# Fitting a minibinder to antibiotic biosynthesis monooxygenase

The starting design is a helical minibinder of 94 residues that rests its second, fourth and fifth helices against its target, antibiotic biosynthesis monooxygenase.

Target sequence: MFAQTPQPPYTAVIFTSILSRDTEGYMEAAKEMEHLAKIQDGYLGIESARDDLGITVSYWRDEDCAQRWKHVMEHEAVQQIGRQRWYQAYKVRIATVNRAY

Starting design: SPEVDEVVRLTAEAALKVMKGFSDAELVVFLSSVKTAAQQDPDAKERFKEILENPDDKEAIELILKVLIEFFKKKGAPHLTESTKRALAKLRAQ

The predicted pose of the binder on its target:
């Protein structure tokens, strides 16, 4: 399902991840965190897909809103990597969407 | 915000004592919810601070969950509202 975003510009947070072997509870947590993203200030939408590599792109009114959400996601990802649970590795990128067709 | 971070830290400290039957997923969502509410709602933040002065950790966490329920209702977030209600019921069943 495509996110319904306004006319650019806006900010994207791109979270890519590789899951570890221990993924107990991950799907439940991911679902709940998506609901939490929807109520964050500046939330515009979210799209995600996963095969071996998982990609979640969330869209935000501006970079400040995006950074606040990035910190929430990054904080939890670092915790789980340190416990050798859910994530083997991840990357977060913040980008400006200048055009959308 | 140092003040929001302190609320989350104190909440985590209490939660670890009384939410032992909760999964990592449930604790992550709970603490993320507290951070969200404290960041967005000054009234909720002040209520969390007052509640966390309570020496009874279980009662403190129950009250925090009730504040979250009201916050999510106000935000129009029925899924989070119901998930938080389930967490409260689970804690009370311990």
């Amino acid at each position: 399902m495509f996110a319904q975003t306004p006319q650019p510009p806006y900010t994207a947070v791109i979270f890519t991840s590789i899951l570890s072997r221990d993924t107990e509870g991950y799907m439940e947590a991911a679902k709940e965190m998506e609901h939490l993203a929807k109520i964050q200030d500046g939330y515009l939408g979210i799209e995600s897909a996963r095969d071996d590599l998982g990609i979640t792109v969330s869209y935000w009114r501006d970079e400040d809103c995006a950074q606040r959400w990035k910190h929430v996601m990054e904080h939890e990802a670092v915790q789980q990597i340190g416990r050798q649970r859910w994530y083997q590795a991840y990357k977060v990128r913040i980008a400006t969407v200048n055009r959308a067709y | 915000s140092p003040e929001v971070d302190e609320v989350v830290r104190l909440t985590a400290e209490a939660a670890l004592k009384v939410m032992k039957g909760f999964s990592d997923a449930e604790l992550v969502v709970f603490l993320s919810s507290v951070k969200t509410a404290a960041q967005q709602d000054p009234d909720a933040k002040e209520r969390f601070k007052e509640i966390l002065e309570n020496p009874d950790d279980k009662e403190a966490i129950e009250l925090i969950l009730k504040v979250l329920i009201e916050f999510f209702k106000k935000k129009g977030a029925p899924h989070l509202t119901e998930s938080t209600k389930r967490a409260l019921a689970k804690l009370r069943a311990q």

Along binder helix 2, D24 forms salt bridges with target R83 and R85, while A25, V29, S32 and T36 follow the target's surface from G25 to Q40. Binder F72, K75 and L80 gather around target L36 and I39, and binder H79 and S83 hydrogen-bond to target E32. All structures here, and all judgments of stronger, weaker or unchanged binding, come from computation rather than measurement.

## Helix 2 and its neighbours

Problem: What does the helix 2 mutation V28R do?

Solution: Affinity is expected to stay about the same, so the starting design stands. Valine only grazes target M33, whereas arginine reaches target V78 and W86. Binder L80 meanwhile loses touch with target I39, which may offset the gain.

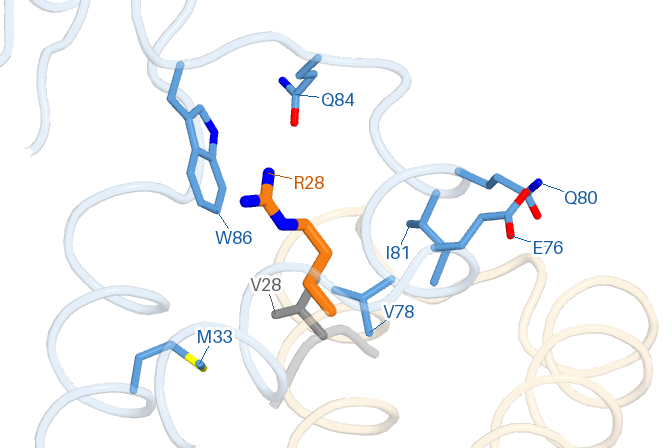
V28R is shown with the old side chain in gray, the new one in orange and target residues, including M33, V78 and W86, in blue. In every panel, a dashed line is a polar contact in that particular model; a bond that most other predictions lack is treated as absent in the text.

Problem: What if V28R is paired with F72H in helix 4?

Solution: Predicted binding hardly moves, and neither mutation is kept. Arginine again lies against target V78 and W86. Histidine gives up phenylalanine's packing on target L36 and I39, but binder F71 now meets I39, perhaps compensating.

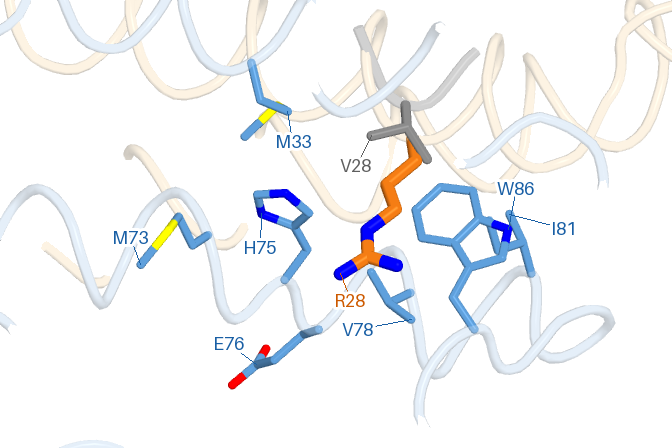
V28R appears with target H75, V78, I81 and W86.

Problem: How does S33I in helix 2 fare?

Solution: It is expected to preserve affinity and is not adopted. Isoleucine settles against target L36, which serine scarcely reaches, while binder K75 loses contact with target I39. An added hydrophobic contact need not bring a net benefit.

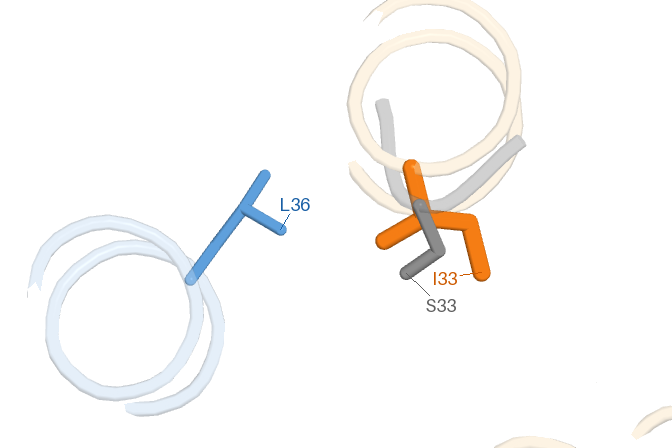
S33I sits beside target L36.

Problem: What follows from combining V28K and V29A in helix 2?

Solution: The pair is predicted to diminish binding sharply and is dropped. The original valines brush target M33 and rest on target E32, respectively. The variant cannot be placed reliably on the target, so its contacts are unknown, and neither mutation can be blamed alone.

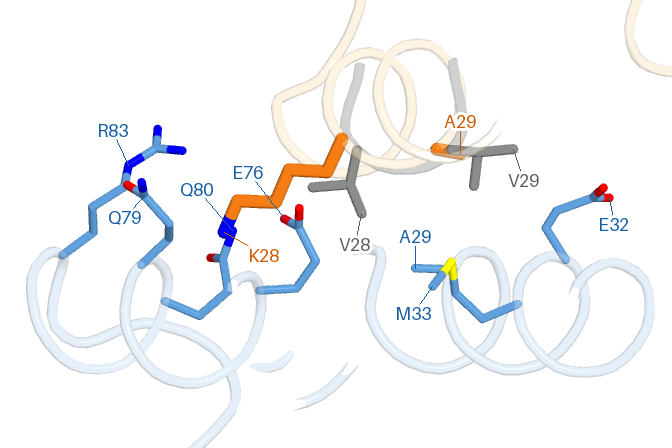
V28K and V29A are overlaid on the earlier design's pose, near target A29, E32 and M33.

Problem: How does V28N behave alongside L80H in helix 5?

Solution: Expected affinity falls steeply, and both are discarded. No dependable bound arrangement emerges. Binder L80 normally nestles against target H35, L36 and I39, a largely hydrophobic patch that may suit histidine poorly, but asparagine at 28 could equally be responsible.

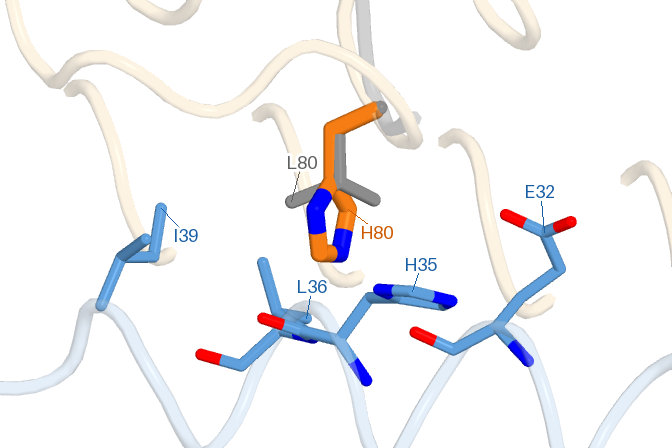
L80H is overlaid on the earlier design's pose, with target E32, H35, L36 and I39.

Problem: What happens when T36S removes a methyl group from helix 2?

Solution: The mutation is expected to enhance affinity, making this the best design so far. Serine keeps threonine's contact with target L36 and its hydrogen bond to target Q40. Binder Q40 gains contacts with target Q40 and D41, and binder F71 meets target I39 as binder L80 leaves it. The smaller side chain may let the helix seat more comfortably.

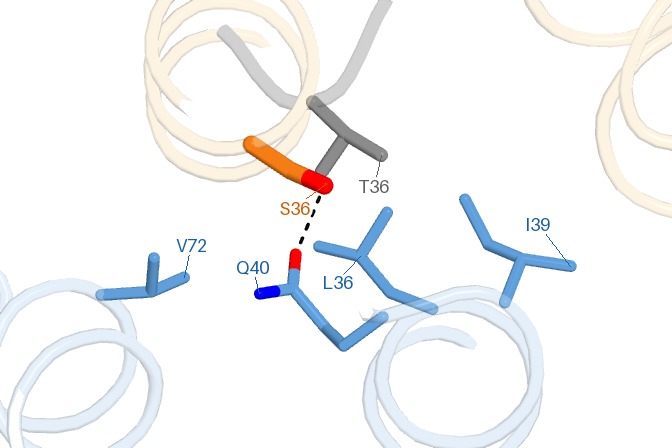
T36S is shown among target L36, I39, Q40 and V72.

Problem: With S36 carried forward, what does V28D do?

Solution: It is predicted to diminish binding greatly, so valine stays. In the best design so far, V28 leans on target W86, but the variant has no trustworthy placement. A plausible inference is that a short, charged side chain is costly to bury beside that aromatic ring.

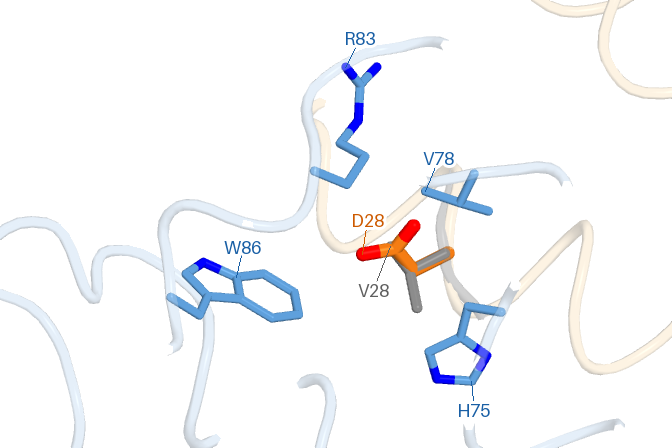
V28D is overlaid on the earlier design's pose, near target H75, V78, R83 and W86.

Problem: What comes of Q40L at the end of binder helix 2?

Solution: Little change in affinity is expected, and glutamine remains. Leucine still touches target Q40 but cannot reproduce glutamine's hydrogen bonds to that residue and the target D41 backbone. Those bonds may contribute little overall, perhaps because water competes for them.

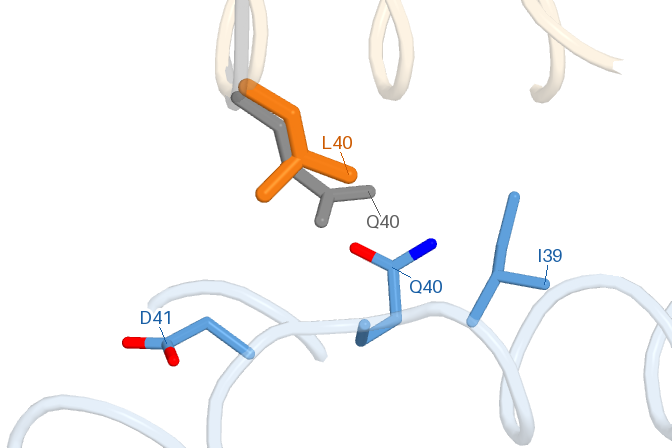
Binder Q40L faces target I39, Q40 and D41.

## Helix 1 and the flanks of the interface

Problem: How does D5L in helix 1 affect the design?

Solution: A large drop in binding is predicted, and the variant is set aside. Aspartate lies near the similarly charged target E76, while leucine makes no lasting target contact. Removing a repulsion would ordinarily help, so these contacts do not explain the result.

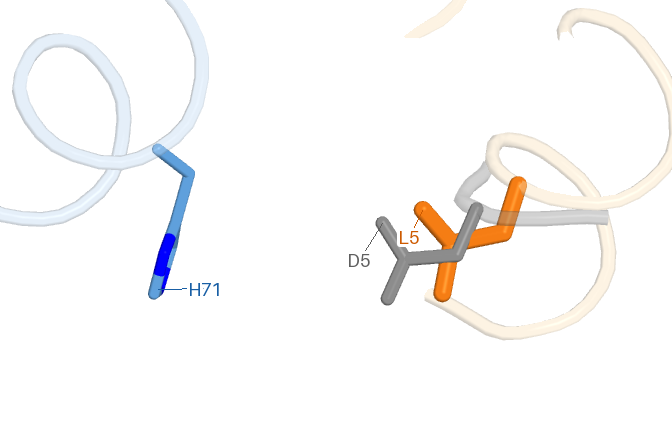
D5L is shown with target H71.

Problem: What about D5K together with Q39E in helix 2?

Solution: This combination is expected to reduce affinity severely and is not kept. Lysine finds no steady partner. Binder Q39 packs against target R68 and hydrogen-bonds to its backbone, whereas glutamate only skims target R68 and V72. Either mutation could matter, although D5L suggests that losing the aspartate is costly in itself.

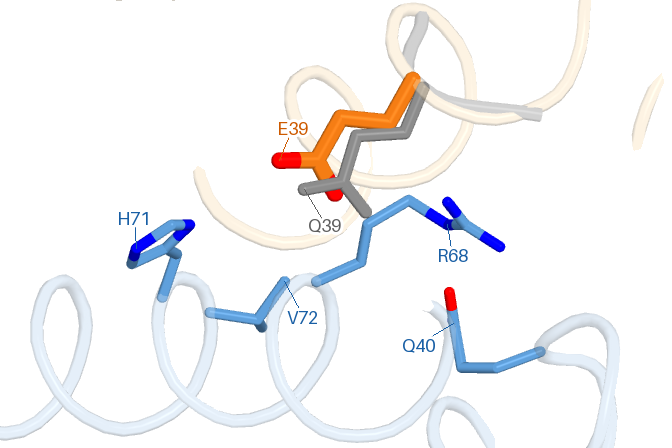
Q39E appears with target Q40, R68, H71 and V72.

Problem: What happens when S83T adds a methyl group to helix 5?

Solution: It is predicted to boost binding and joins S36 in the best design so far. Threonine retains serine's hydrogen bond to target E32 and adds packing against it. Binder V8 and K35 also gain contact with target H75, so the benefit may be spread across the interface.

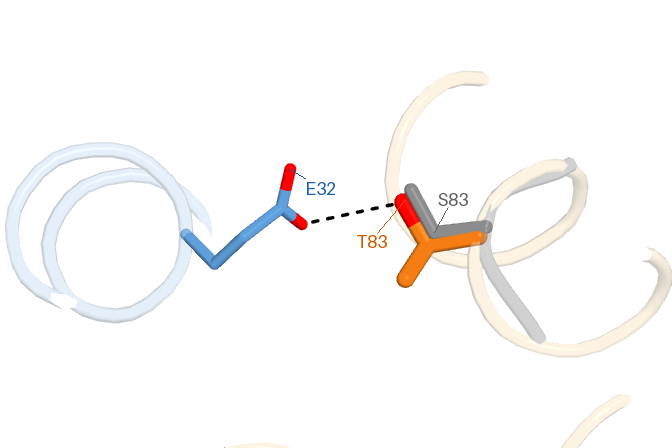
S83T sits beside target E32.

Problem: How does D24I near the start of helix 2 fare?

Solution: Predicted binding is much weaker, so aspartate is retained. At this stage D24 has just a glancing contact with target W86. Isoleucine packs against target I81 and W86, while binder V8 loses target H75. These contacts do not readily account for so large a loss.

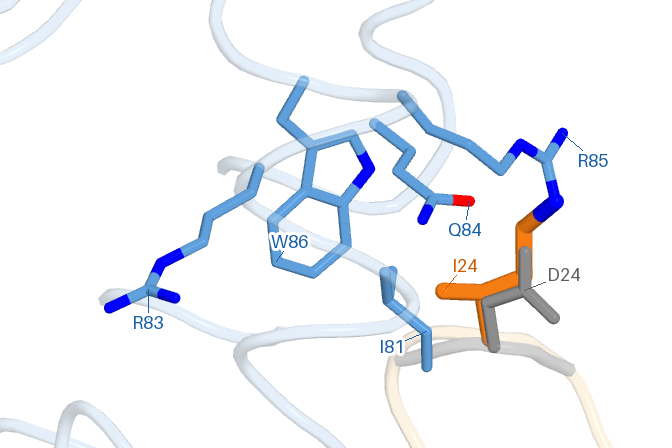
D24I is shown near target I81, R83, R85 and W86.

Problem: What does V8L do in helix 1?

Solution: It is expected to reduce affinity and is left out. Leucine keeps valine's contact with target H75 and extends to target A77. The extra bulk might hinder the helix from seating, but the contacts show no clear cause.

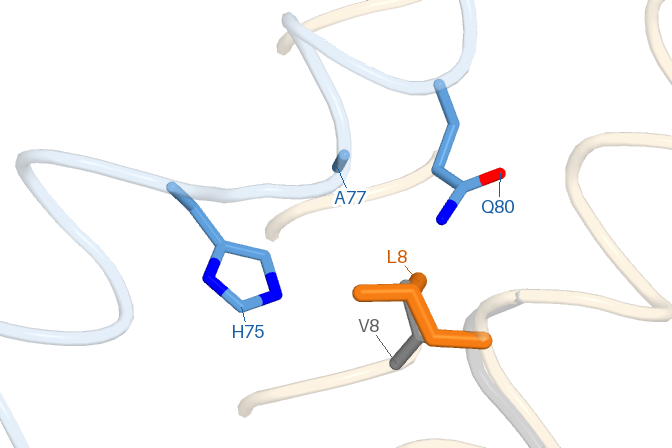
V8L appears with target H75, A77 and Q80.

## The central helix and the outer surface

Problem: What results from E13K in helix 1 plus K35L in helix 2?

Solution: Together they are predicted to boost binding, and both enter the best design so far. Position 13 has no stable target contact before or after. Leucine at 35 loses lysine's hydrogen bond to the target H71 backbone but still rests on target H71, V72 and H75, which may prefer an uncharged neighbour. Binder D5 gains hydrogen bonds to both histidines, and binder Q39 gains one to target Q40. No variant separates the two mutations' contributions.

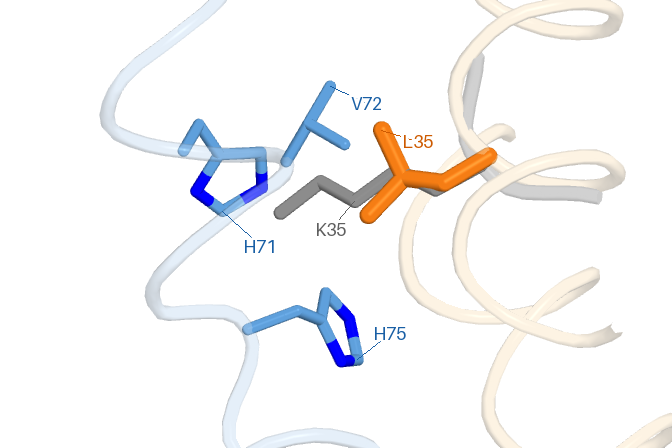
K35L lies among target H71, V72 and H75.

Problem: What does the charge reversal E53K in helix 3 do?

Solution: Expected affinity is essentially unchanged, and glutamate stays. Neither side chain engages the target steadily, which probably explains the indifference to charge.

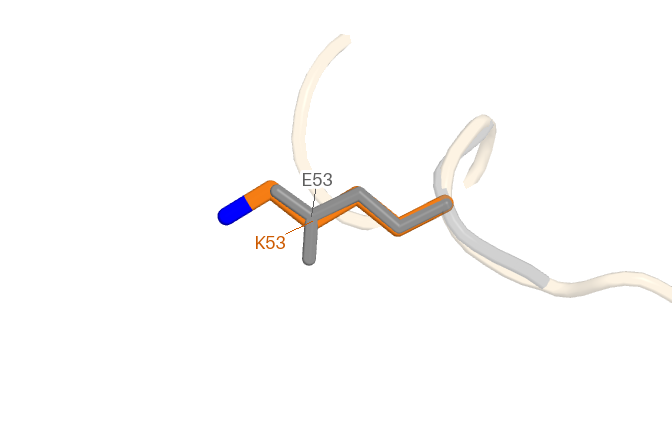
E53K is shown with no target residue close enough to draw.

Problem: How does V28R fare in the design as it now stands?

Solution: Here it is predicted to diminish binding and is rejected. Valine now touches target V78, I81 and W86. Arginine covers the same residues and adds a hydrogen bond to the I81 backbone. Earlier, arginine brought new packing that may have paid for burying its charge, whereas now valine already supplies that packing.

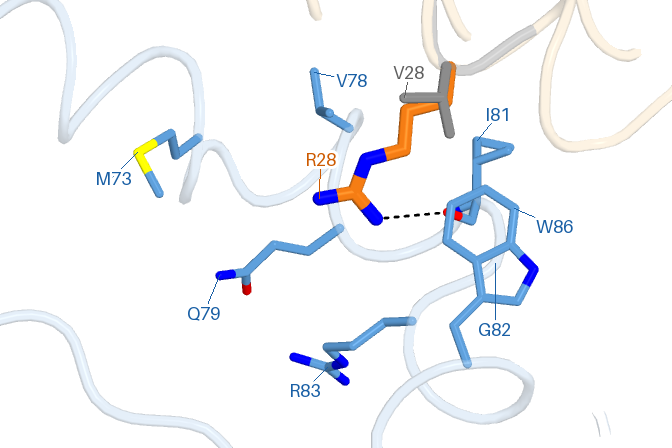
V28R appears with target V78, I81, G82 and W86.

Problem: What is the effect of S36F in helix 2?

Solution: Reduced affinity is expected, so serine remains. Phenylalanine spreads across target L36, I39, Q40 and W69 but forfeits the hydrogen bond to target Q40. Binder V28 also loses target V78 and I81, suggesting that the ring shifts the helix off its seat.

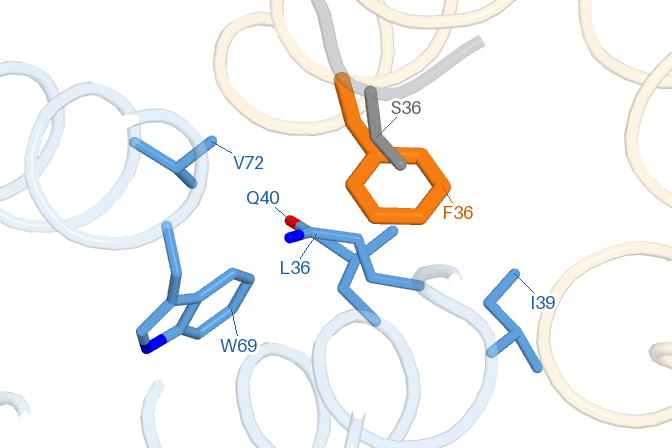
S36F is shown among target L36, I39, Q40 and W69.

Problem: What does L31I do in helix 2?

Solution: It is predicted to leave binding much as it is, and is not carried forward. Leucine only brushes target A77, V78 and I81, and isoleucine holds no consistent contact. Binder V28 slips off target V78 with no evident cost.

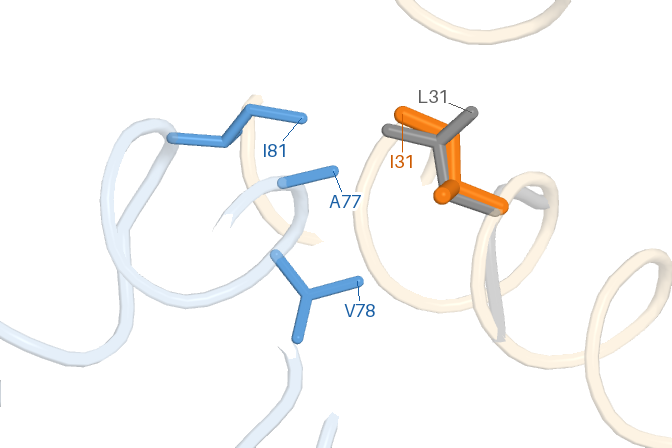
L31I appears near target A77, V78 and I81.

## The interface as a whole

The best design overall carries E13K, K35L, T36S and S83T. It is predicted to bind far better than the starting design, with a confidently modelled interface.

Final design: SPEVDEVVRLTAKAALKVMKGFSDAELVVFLSSVLSAAQQDPDAKERFKEILENPDDKEAIELILKVLIEFFKKKGAPHLTETTKRALAKLRAQ

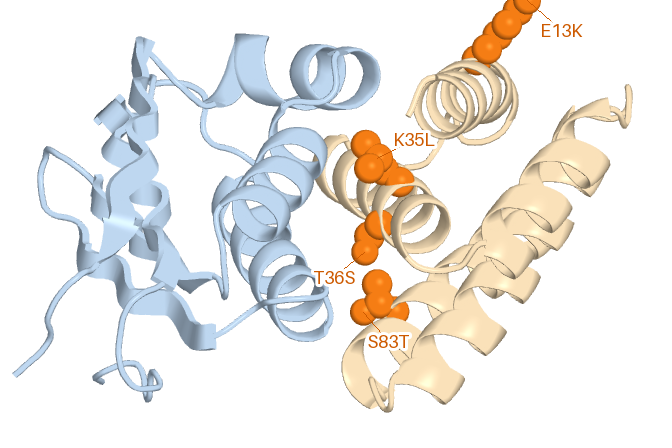
The whole final complex shows the target in pale blue, the binder in pale orange and the side chains that differ from the start as orange spheres.

The predictions favor a binder built around helix 2, with aliphatic side chains at two sites: valine at 28 against target V78, I81 and W86, and leucine at 35, tested only alongside K13, against target H71, V72 and H75. Position 36 does best with a small hydroxyl side chain that bonds to target Q40. Binder Q39 adds polar links to target Q40 and R68, while binder position 40 tolerates leucine.

On the flanks, the predictions favor aspartate at binder 5 near target H71 and H75, aspartate at 24 near target R85, a compact valine at 8, and threonine at 83 bonding with target E32, as binder H79 also does. Binder F71, F72 and L80 supply hydrophobic cover for target L36 and I39. The computed outcomes argue against charge at binder 28, especially aspartate, against extra bulk at 8 or 36, and against exchanging D5 or D24 for a hydrophobic residue.